User: The target is a bacterial DUF86 domain-containing protein, and the binder is an 82-residue minibinder.

Target sequence: MDTVILAEKLESLRRCIKRIEQKKPDNVDQLKQDIDLQDILVLNLTRAVQLSVDIGSHIVSHTDHAAPQTMGRVFTLLQEIGAISASTCHRLIKAVGFRNVAIHQYEVINWAIVYAVCERSIQDFRQFALEISRYAGL

Starting binder: EELSEEELEVGIALIKLLRKMVDNGDYDFPSVLFILEFFGDYYPDLAEEFLEEFKEAEERGDEEGMVRVLKRFIERFEEEFQ

The predicted pose of the binder on its target:
């Protein structure tokens, strides 16, 4: 496991989380009315999910496990090796689900859903980053 | 345990999305999990049984079973809230 690469990915994830936190509006109506804000939040939420998968894939690639065939499997394997808790695994698999909906079904996504995801996911990604940092000795 | 008007609007939008995914055969486990667990946060009694059945079918690799669970869930939601 290359800890320099891992630390760089964790820093990128932290920047995405900070941007989500800084841009999250006070209510759903502000989000519905601001196309630029919509784009910024969806971009950073989906990027945070992708970065988390990249972090997990890097760690798993240095184990005896076969390469995961799906994004969600990455987190299941991270839990199996003790890198993340069951709770964090579950929450990140849900985040993958959001990312897939947002990318493939963008025209039907509801901004109340995006707003709720913003409120909940900041802590989920922070907890993931914390657990990975502890696992890697960072 | 009544949902707000906004929460019900979100639920309806998610059901339409789920129906489209089932009809097109274009679904994946994390996306369905996200939708079902979102309902579980607001409709635990309605969603819990179907979520368990869906996870079990996925573990067996039973795609036809997964589709049947999703169709039953969609029908149950429409019966309950339409």
């Amino acid at each position: 496991m290359d800890t320099v690469i891992l630390a760089e990915k964790l820093e990128s994830l932290r920047r995405c989380i900070k941007r989500i936190e800084q841009k999250k509006p006070d209510n759903v109506d502000q989000l519905k009315q601001d196309i630029d804000l919509q784009d910024i939040l969806v971009l950073n939420l989906t990027r945070a999910v992708q970065l988390s998968v990249d972090i997990g894939s890097h760690i798993v690639s240095h184990t005896d496990h076969a390469a995961p065939q799906t994004m969600g499997r990455v987190f299941t394997l991270l839990q199996e090796i003790g890198a993340i808790s069951a709770s964090t695994c579950h929450r990140l698999i849900k985040a993958v689900g959001f990312r897939n909906v947002a990318i493939h079904q963008y025209e039907v996504i509801n901004w109340a859903i995006v707003y709720a995801v913003c409120e909940r996911s900041i802590q989920d990604f922070r907890q993931f980053a914390l657990e990975i940092s502890r696992y890697a000795g960072l | 345990e009544e949902l707000s008007e906004e929460e019900l609007e979100v639920g309806i939008a998610l059901i339409k999305l789920l129906r489209k995914m089932v009809d097109n055969g274009d679904y994946d486990f994390p996306s369905v999990l996200f939708i079902l667990e979102f309902f579980g946060d607001y409709y635990p009694d309605l969603a819990e049984e179907f979520l368990e059945e869906f996870k079990e079918a996925e573990e067996r690799g039973d795609e036809e079973g997964m589709v049947r669970v999703l169709k039953r869930f969609i029908e149950r939601f429409e019966e309950e809230f339409q």

What is the site like?

Expert: It spans several helices and adjoining loops. The target offers nonpolar side chains such as Val101, Ile113 and Val117, alongside charged ones such as Lys94, Glu107 and Arg120. The binder meets them with its first two helices and the connecting loop. All structures and outcomes here are computed rather than measured, so every effect on binding is a prediction.

User: Each round mutates the template, meaning the best binder so far. What do Val10 to Ile and Leu17 to Ile do?

Expert: They are predicted to improve binding, and both enter the template. In helix 1, Ile10 keeps target Ala112 but loses Ile113, while Ile17 adds target Val108 to its contacts with Val101 and Gln105. Salt bridges also form from binder Lys20 and Glu37 to target Glu107 and Lys94, respectively. Isoleucine's branching may fit better here, though neither mutation is tested alone.

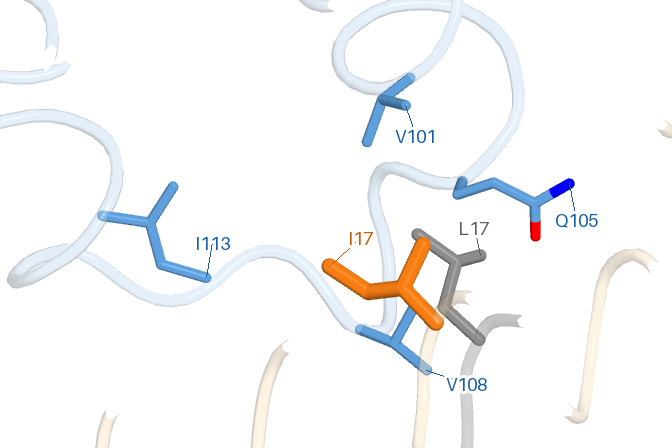
Leu17 to Ile near target Val101, Gln105 and Val108, with the old side chain gray, the new one orange and target residues blue. Here and below, any dashes link polar atoms that lie close in one sampled model; the description keeps to bonds found in a majority of the models.

User: And Glu9 to Asp with Phe38 to His?

Expert: The modelled interaction gets weaker, so the template stands. The shorter Asp9 loses the salt bridge to target Lys32. In helix 2, Phe38 rests against target Ile113, Ala116 and Arg120, whereas the smaller, more polar histidine keeps only Ile113. Either loss could matter.

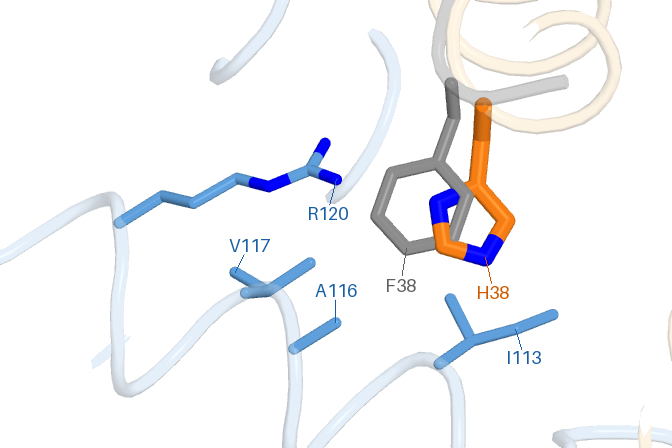
Phe38 to His beside target Ile113, Ala116 and Arg120.

User: What about Lys20 to Leu and Tyr42 to Phe?

Expert: Predicted binding is about the same, and neither is kept. Leu20 trades a salt bridge to target Glu107 and packing against Val108 for contact with Tyr106. Phe42, lacking a hydroxyl, loses the hydrogen bond to target Arg120. These polar links seem dispensable, or new packing compensates.

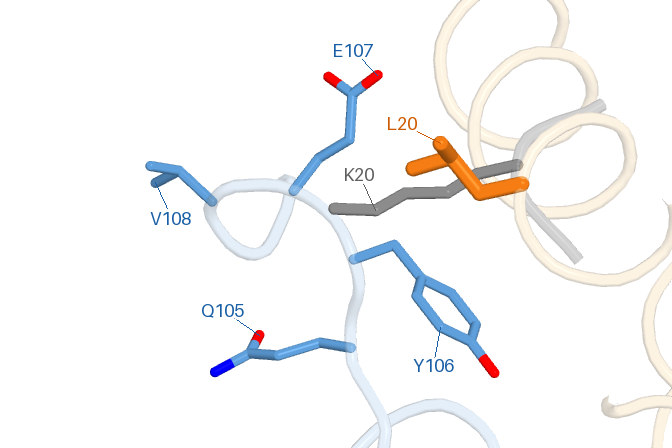
Lys20 to Leu near target Tyr106, Glu107 and Val108.

User: Pro30 to Ser and Asp41 to Ile?

Expert: This helix 2 pair is predicted to impair binding and is dropped. Ser30 retains target Val96 but loses Ile93. Ile41 still lies against target Arg120, but has no charge to sustain the salt bridge, a plausible cost.

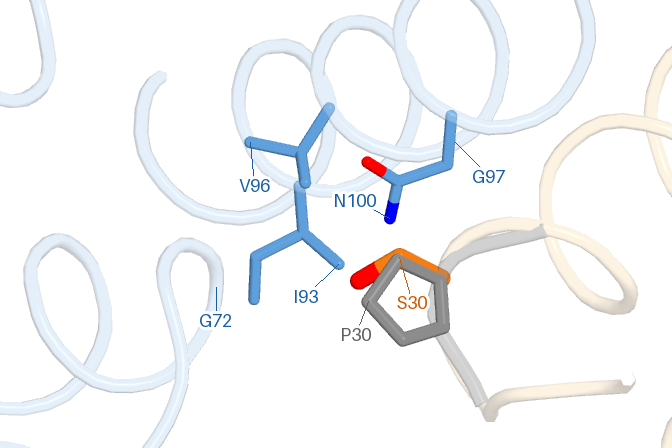
Pro30 to Ser with target Ile93 and Val96.

User: How do Leu33 to Pro and Ile35 to Lys fare?

Expert: The modelled interaction gets much weaker, and the template stays. Leu33 sits against target His90, Ile93 and Lys94, while binder Ile35 only grazes target Val101. The variant has no reliable placement, so its contacts are unknown. Proline may disrupt helix 2, and lysine may suit a nonpolar position poorly.

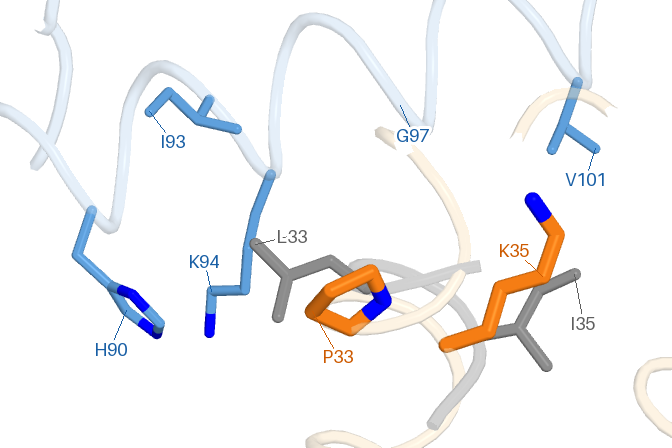
Leu33 to Pro and Ile35 to Lys, laid onto the template's pose near target His90, Ile93, Lys94 and Val101.

User: Glu37 to Trp with Lys55 to Pro?

Expert: They are predicted to impair binding severely and are discarded. Glu37 hydrogen-bonds to target His90 and pairs with Lys94, a charge match tryptophan cannot supply. Binder Lys55 hardly reaches the target, but proline there could disturb helix 3. No dependable bound structure emerges to separate these explanations.

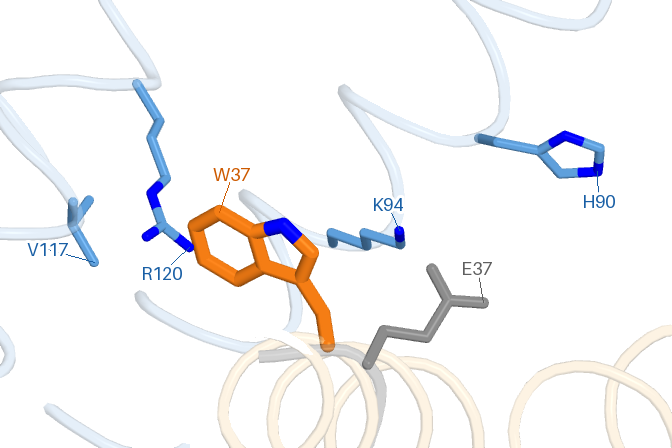
Glu37 to Trp beside target His90 and Lys94.

User: What happens with Pro30 to Glu and Phe38 to Leu?

Expert: The modelled interaction gets stronger, making this the new template. Glu30 keeps target Val96 and exchanges Ile93 for Gly72. Leu38 retains only target Arg120, giving up Ile113 and Ala116. Meanwhile, binder Ala13 gains target Ile113 and binder Phe34 gains target Val101, so the benefit may come from the helices settling differently.

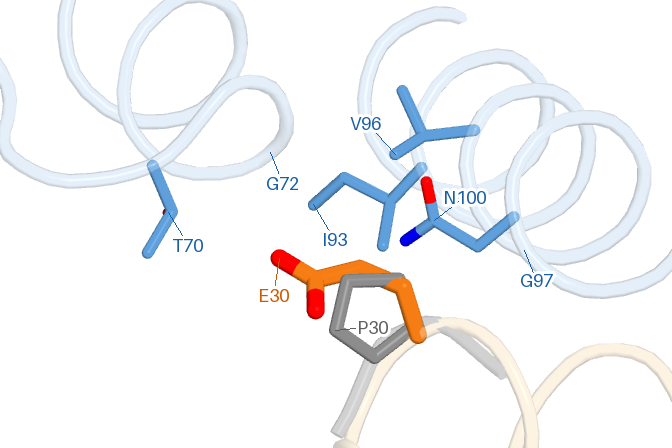
Pro30 to Glu near target Thr70, Gly72, Ile93 and Val96.

User: Phe34 to Leu and Ile35 to Glu?

Expert: Predicted binding is far weaker, so neither stays. Phe34 covers target Gly97, Phe98, Val101, Ile113 and Val117, a patch leucine probably cannot fill. Glu35 also adds charge at a formerly nonpolar position. Both explanations are tentative, since the variant cannot be placed confidently.

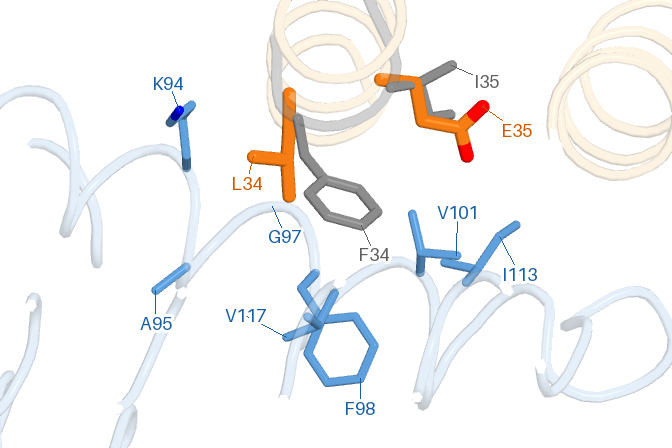
Phe34 to Leu and Ile35 to Glu, laid onto the template's pose by target Gly97, Phe98 and Val101.

User: And Asp28 to Glu with Ser31 to Tyr?

Expert: This round greatly weakens the modelled interaction and is set aside. In the template, loop residue Asp28 hydrogen-bonds to target Asn100, and binder Ser31 skims target Gly97, Asn100 and Val101. The variant's position is uncertain, but tyrosine may be too bulky, and glutamate may overshoot the hydrogen bond.

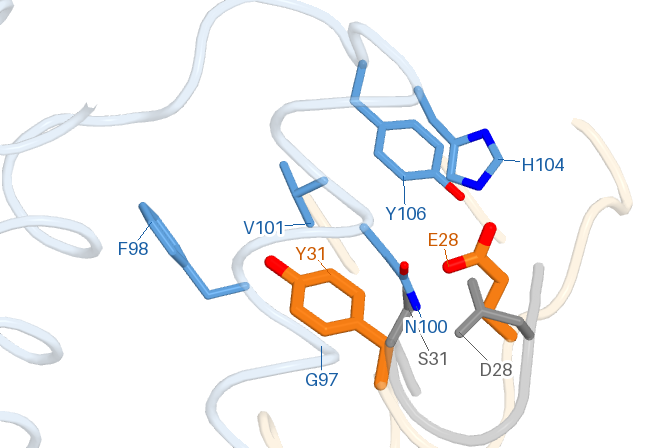
Ser31 to Tyr and Asp28 to Glu near target Gly97, Asn100 and Val101.

User: Lys20 to Glu and Tyr42 to Met?

Expert: These are predicted to impair binding, leaving the template unchanged. The links to target Glu107, Val108 and Arg120 disappear. Similar losses are tolerated with Leu20 and Phe42, so the difference may lie in repulsion between Glu20 and target Glu107, or in removing the ring at position 42.

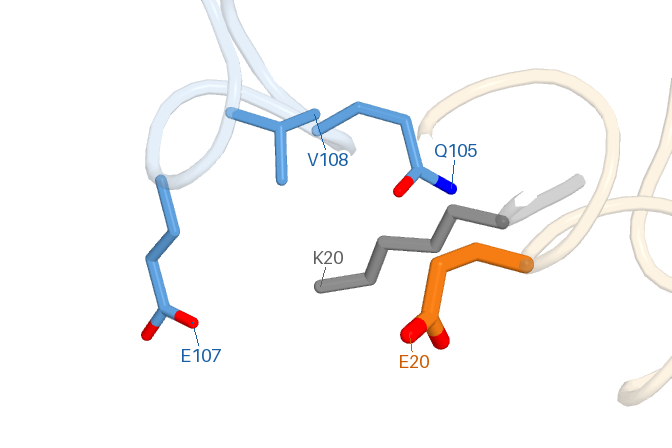
Lys20 to Glu with target Gln105, Glu107 and Val108.

User: What about Ile10 to Leu and Met21 to Pro?

Expert: The modelled interaction gets much weaker, and both are dropped. Leu10 touches target Ile113 as well as Ala112, but binder positions 21 and 17 lose their packing against target Gln105. Proline lacks a backbone hydrogen-bond donor and may distort helix 1.

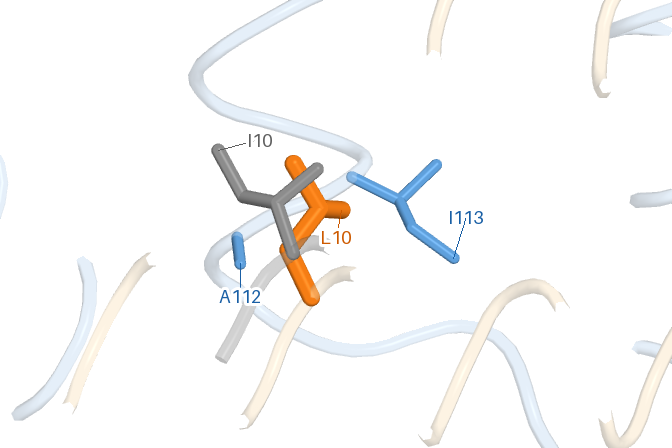
Ile10 to Leu beside target Ala112 and Ile113.

User: Phe34 to Ser with Asp41 to Arg?

Expert: A large loss of predicted binding rules this pair out. No trustworthy complex emerges, but serine removes the ring covering the target's nonpolar patch, and Arg41 would face target Arg120 with a like charge where aspartate forms a salt bridge.

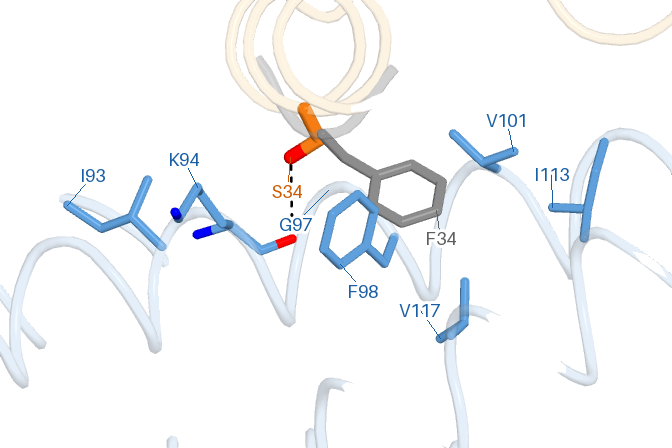
Phe34 to Ser among target Gly97, Phe98, Val101, Ile113 and Val117.

User: How about Glu6 to Leu and Ala13 to Gly?

Expert: Together they are predicted to improve binding, and both join the template. Glu6 has no stable partner, whereas Leu6 nestles against target Val28, Ala112 and Tyr115. Gly13 largely gives up alanine's packing against target Asn110 and Ile113, while binder Glu9 gains a backbone hydrogen bond to that asparagine. Leucine plausibly extends the hydrophobic interface, and glycine may let helix 1 approach more closely.

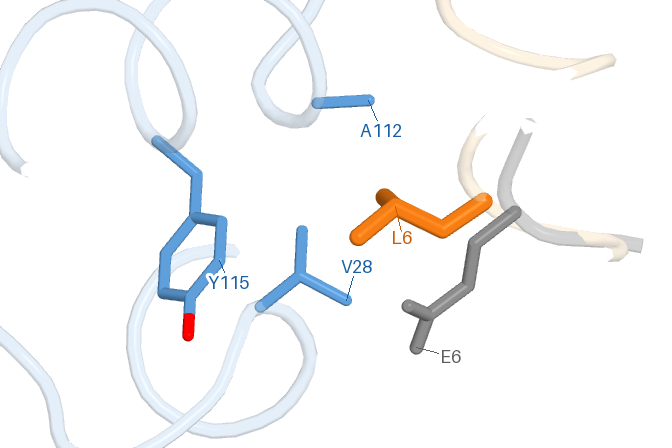
Glu6 to Leu with target Val28, Ala112 and Tyr115.

User: Phe34 to Tyr and Tyr42 to Glu?

Expert: The modelled interaction gets far weaker, so the template holds. Tyr34 keeps target Gly97 and Phe98 and adds Lys94, but loses Val101, Ile113 and Val117. Its hydroxyl may be unwelcome in that greasy patch. Glu42 replaces a hydrogen bond to target Arg120 with a salt bridge, which does not rescue the pair.

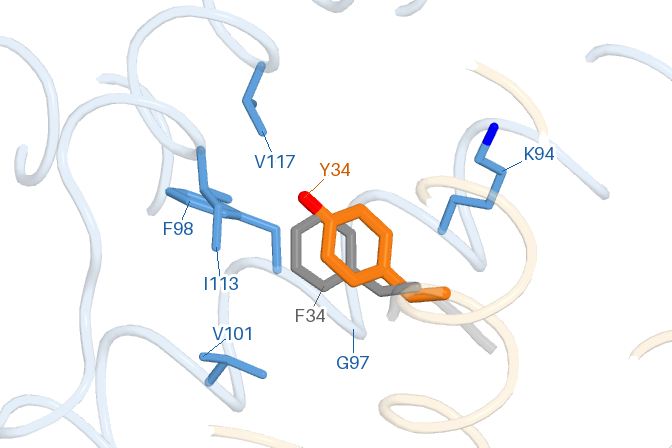
Phe34 to Tyr among target Lys94, Phe98, Val101, Ile113 and Val117.

User: Asp23 to Glu and Asn24 to Gln?

Expert: Predicted binding hardly changes, and neither is adopted. Position 23 has no lasting target contact either way. Gln24 gains a hydrogen bond to target Gln105 as binder Asp26 loses one, perhaps an even trade.

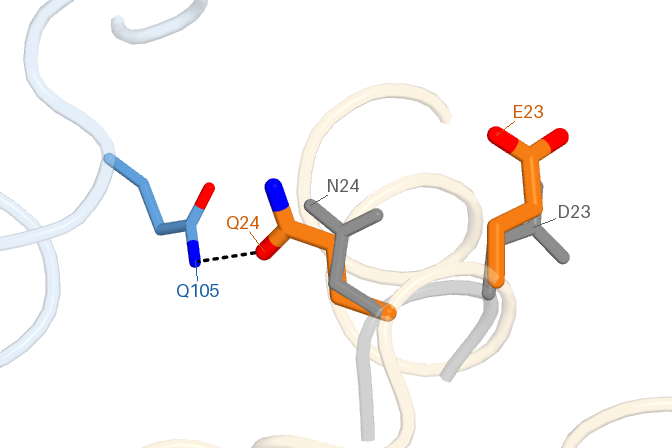
Asn24 to Gln and Asp23 to Glu with target Gln105.

User: What do Glu5 to Arg and Met21 to Arg do?

Expert: They weaken the modelled interaction and are not kept. Neither side chain at position 5 engages the target steadily. Arg21 preserves packing against target Gln105 and adds a hydrogen bond, but binder Ile17 and Asp26 lose their hold on that glutamine, suggesting that arginine displaces useful neighbours.

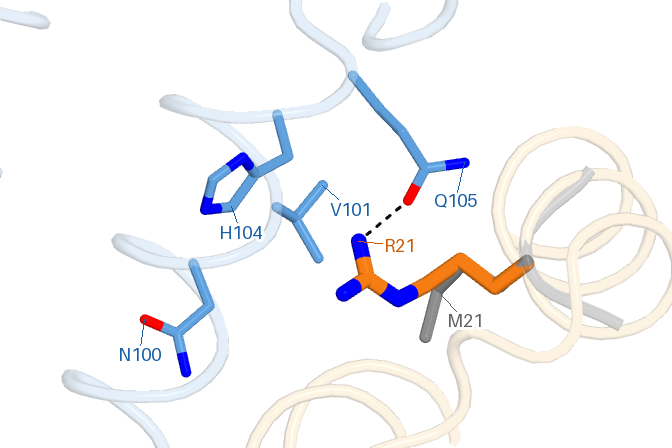
Met21 to Arg near target His104 and Gln105.

User: And Glu5 to Arg with Ser31 to Ala?

Expert: This combination is predicted to impair binding sharply and is rejected. Arg5 now pairs with target Asp29 but approaches the target's positive Lys32. Ala31 still brushes target Gly97 and Val101, though no longer Asn100, and binder Ile17 loses target Val101. Repulsion or the missing hydroxyl may contribute, but the contacts do not clearly explain so large a drop.

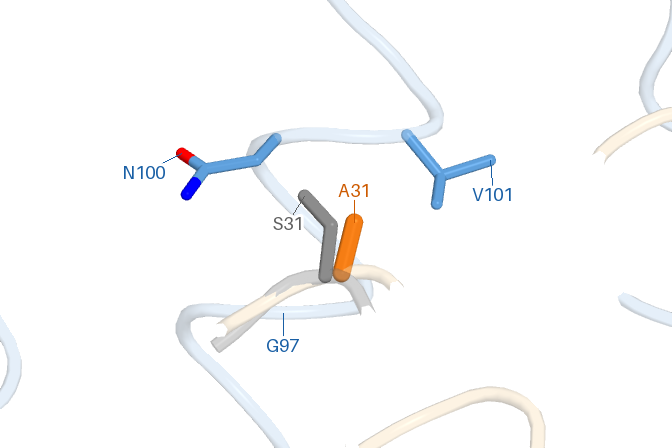
Ser31 to Ala beside target Gly97, Asn100 and Val101.

User: Phe34 to Glu and Leu38 to Tyr?

Expert: The modelled interaction gets much weaker, and the template is retained. With no credible placement, the likely problem is a charge where Phe34 covers nonpolar surface. Tyr38 also adds bulk where leucine meets target Arg120, although phenylalanine fits there in earlier templates.

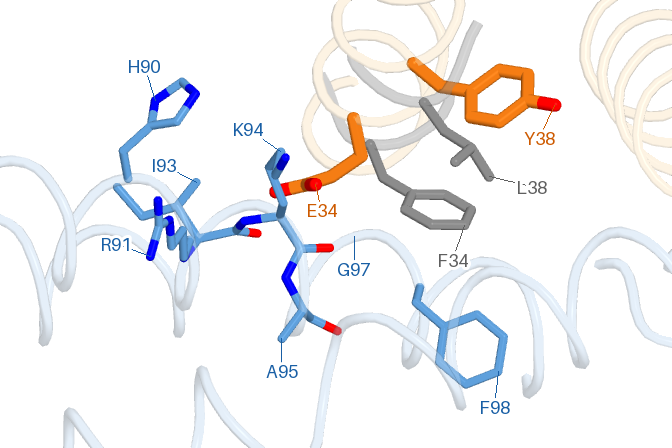
Phe34 to Glu and Leu38 to Tyr, laid onto the template's pose near target Lys94, Gly97 and Phe98.

User: Lys16 to Ala with Asn24 to Gln?

Expert: Predicted binding is essentially unchanged, as is the template. Neither helix 1 position makes a consistent target contact before or after, which may explain the tolerance. The earlier hydrogen bond from Gln24 to target Gln105 does not recur.

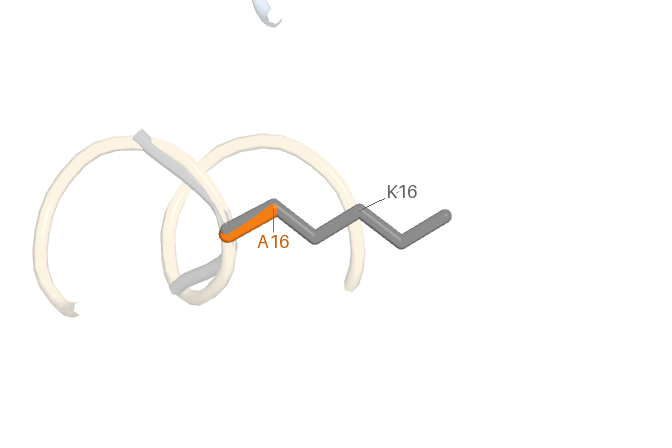
Lys16 to Ala, with no target residue close enough to be drawn.

User: Which design is best overall?

Expert: The template carrying Glu6 to Leu, Val10 to Ile, Ala13 to Gly, Leu17 to Ile, Pro30 to Glu and Phe38 to Leu. Its modelled interaction is far stronger than the starting binder's, and its interface is predicted with confidence.

Final binder: EELSELELEIGIGLIKILRKMVDNGDYDFESVLFILELFGDYYPDLAEEFLEEFKEAEERGDEEGMVRVLKRFIERFEEEFQ

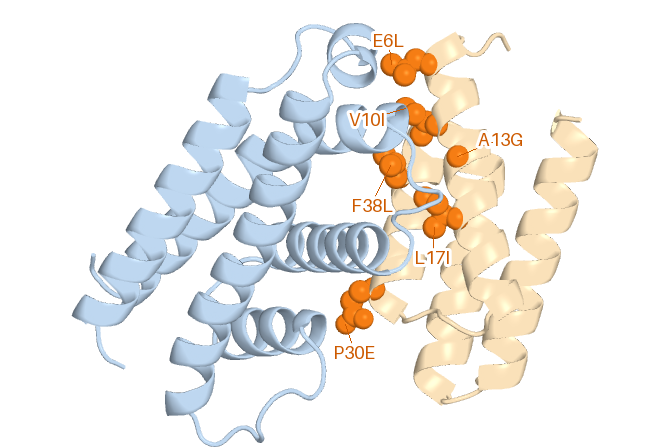
The whole final complex, with the target pale blue, the binder pale orange and side chains that differ from the start as orange spheres.

User: So what does this target want from a binder?

Expert: The predictions favor a hydrophobic center with polar partners around it, though paired mutations leave individual contributions uncertain. On helix 2, they favor Phe34 over target Gly97, Phe98, Val101, Ile113 and Val117, supported by Leu33 and Leu38. On helix 1, they favor aliphatic side chains at positions 6, 10, 14 and 17, with tiny Gly13 accompanying Leu6.

Around these, the favored design uses acids: binder Glu9, Glu37 and Asp41 pair with target Lys32, Lys94 and Arg120, respectively. Binder Asp28 hydrogen-bonds to target Asn100, and binder Glu30 to target Thr70 and the Gly72 backbone. Binder positions 16, 23 and 24 tolerate the changes tried.

The predictions disfavor variants that replace Phe34, even with leucine or tyrosine, put proline into helices, change Ser31, remove those acidic salt bridges, or bring like charges together across the interface.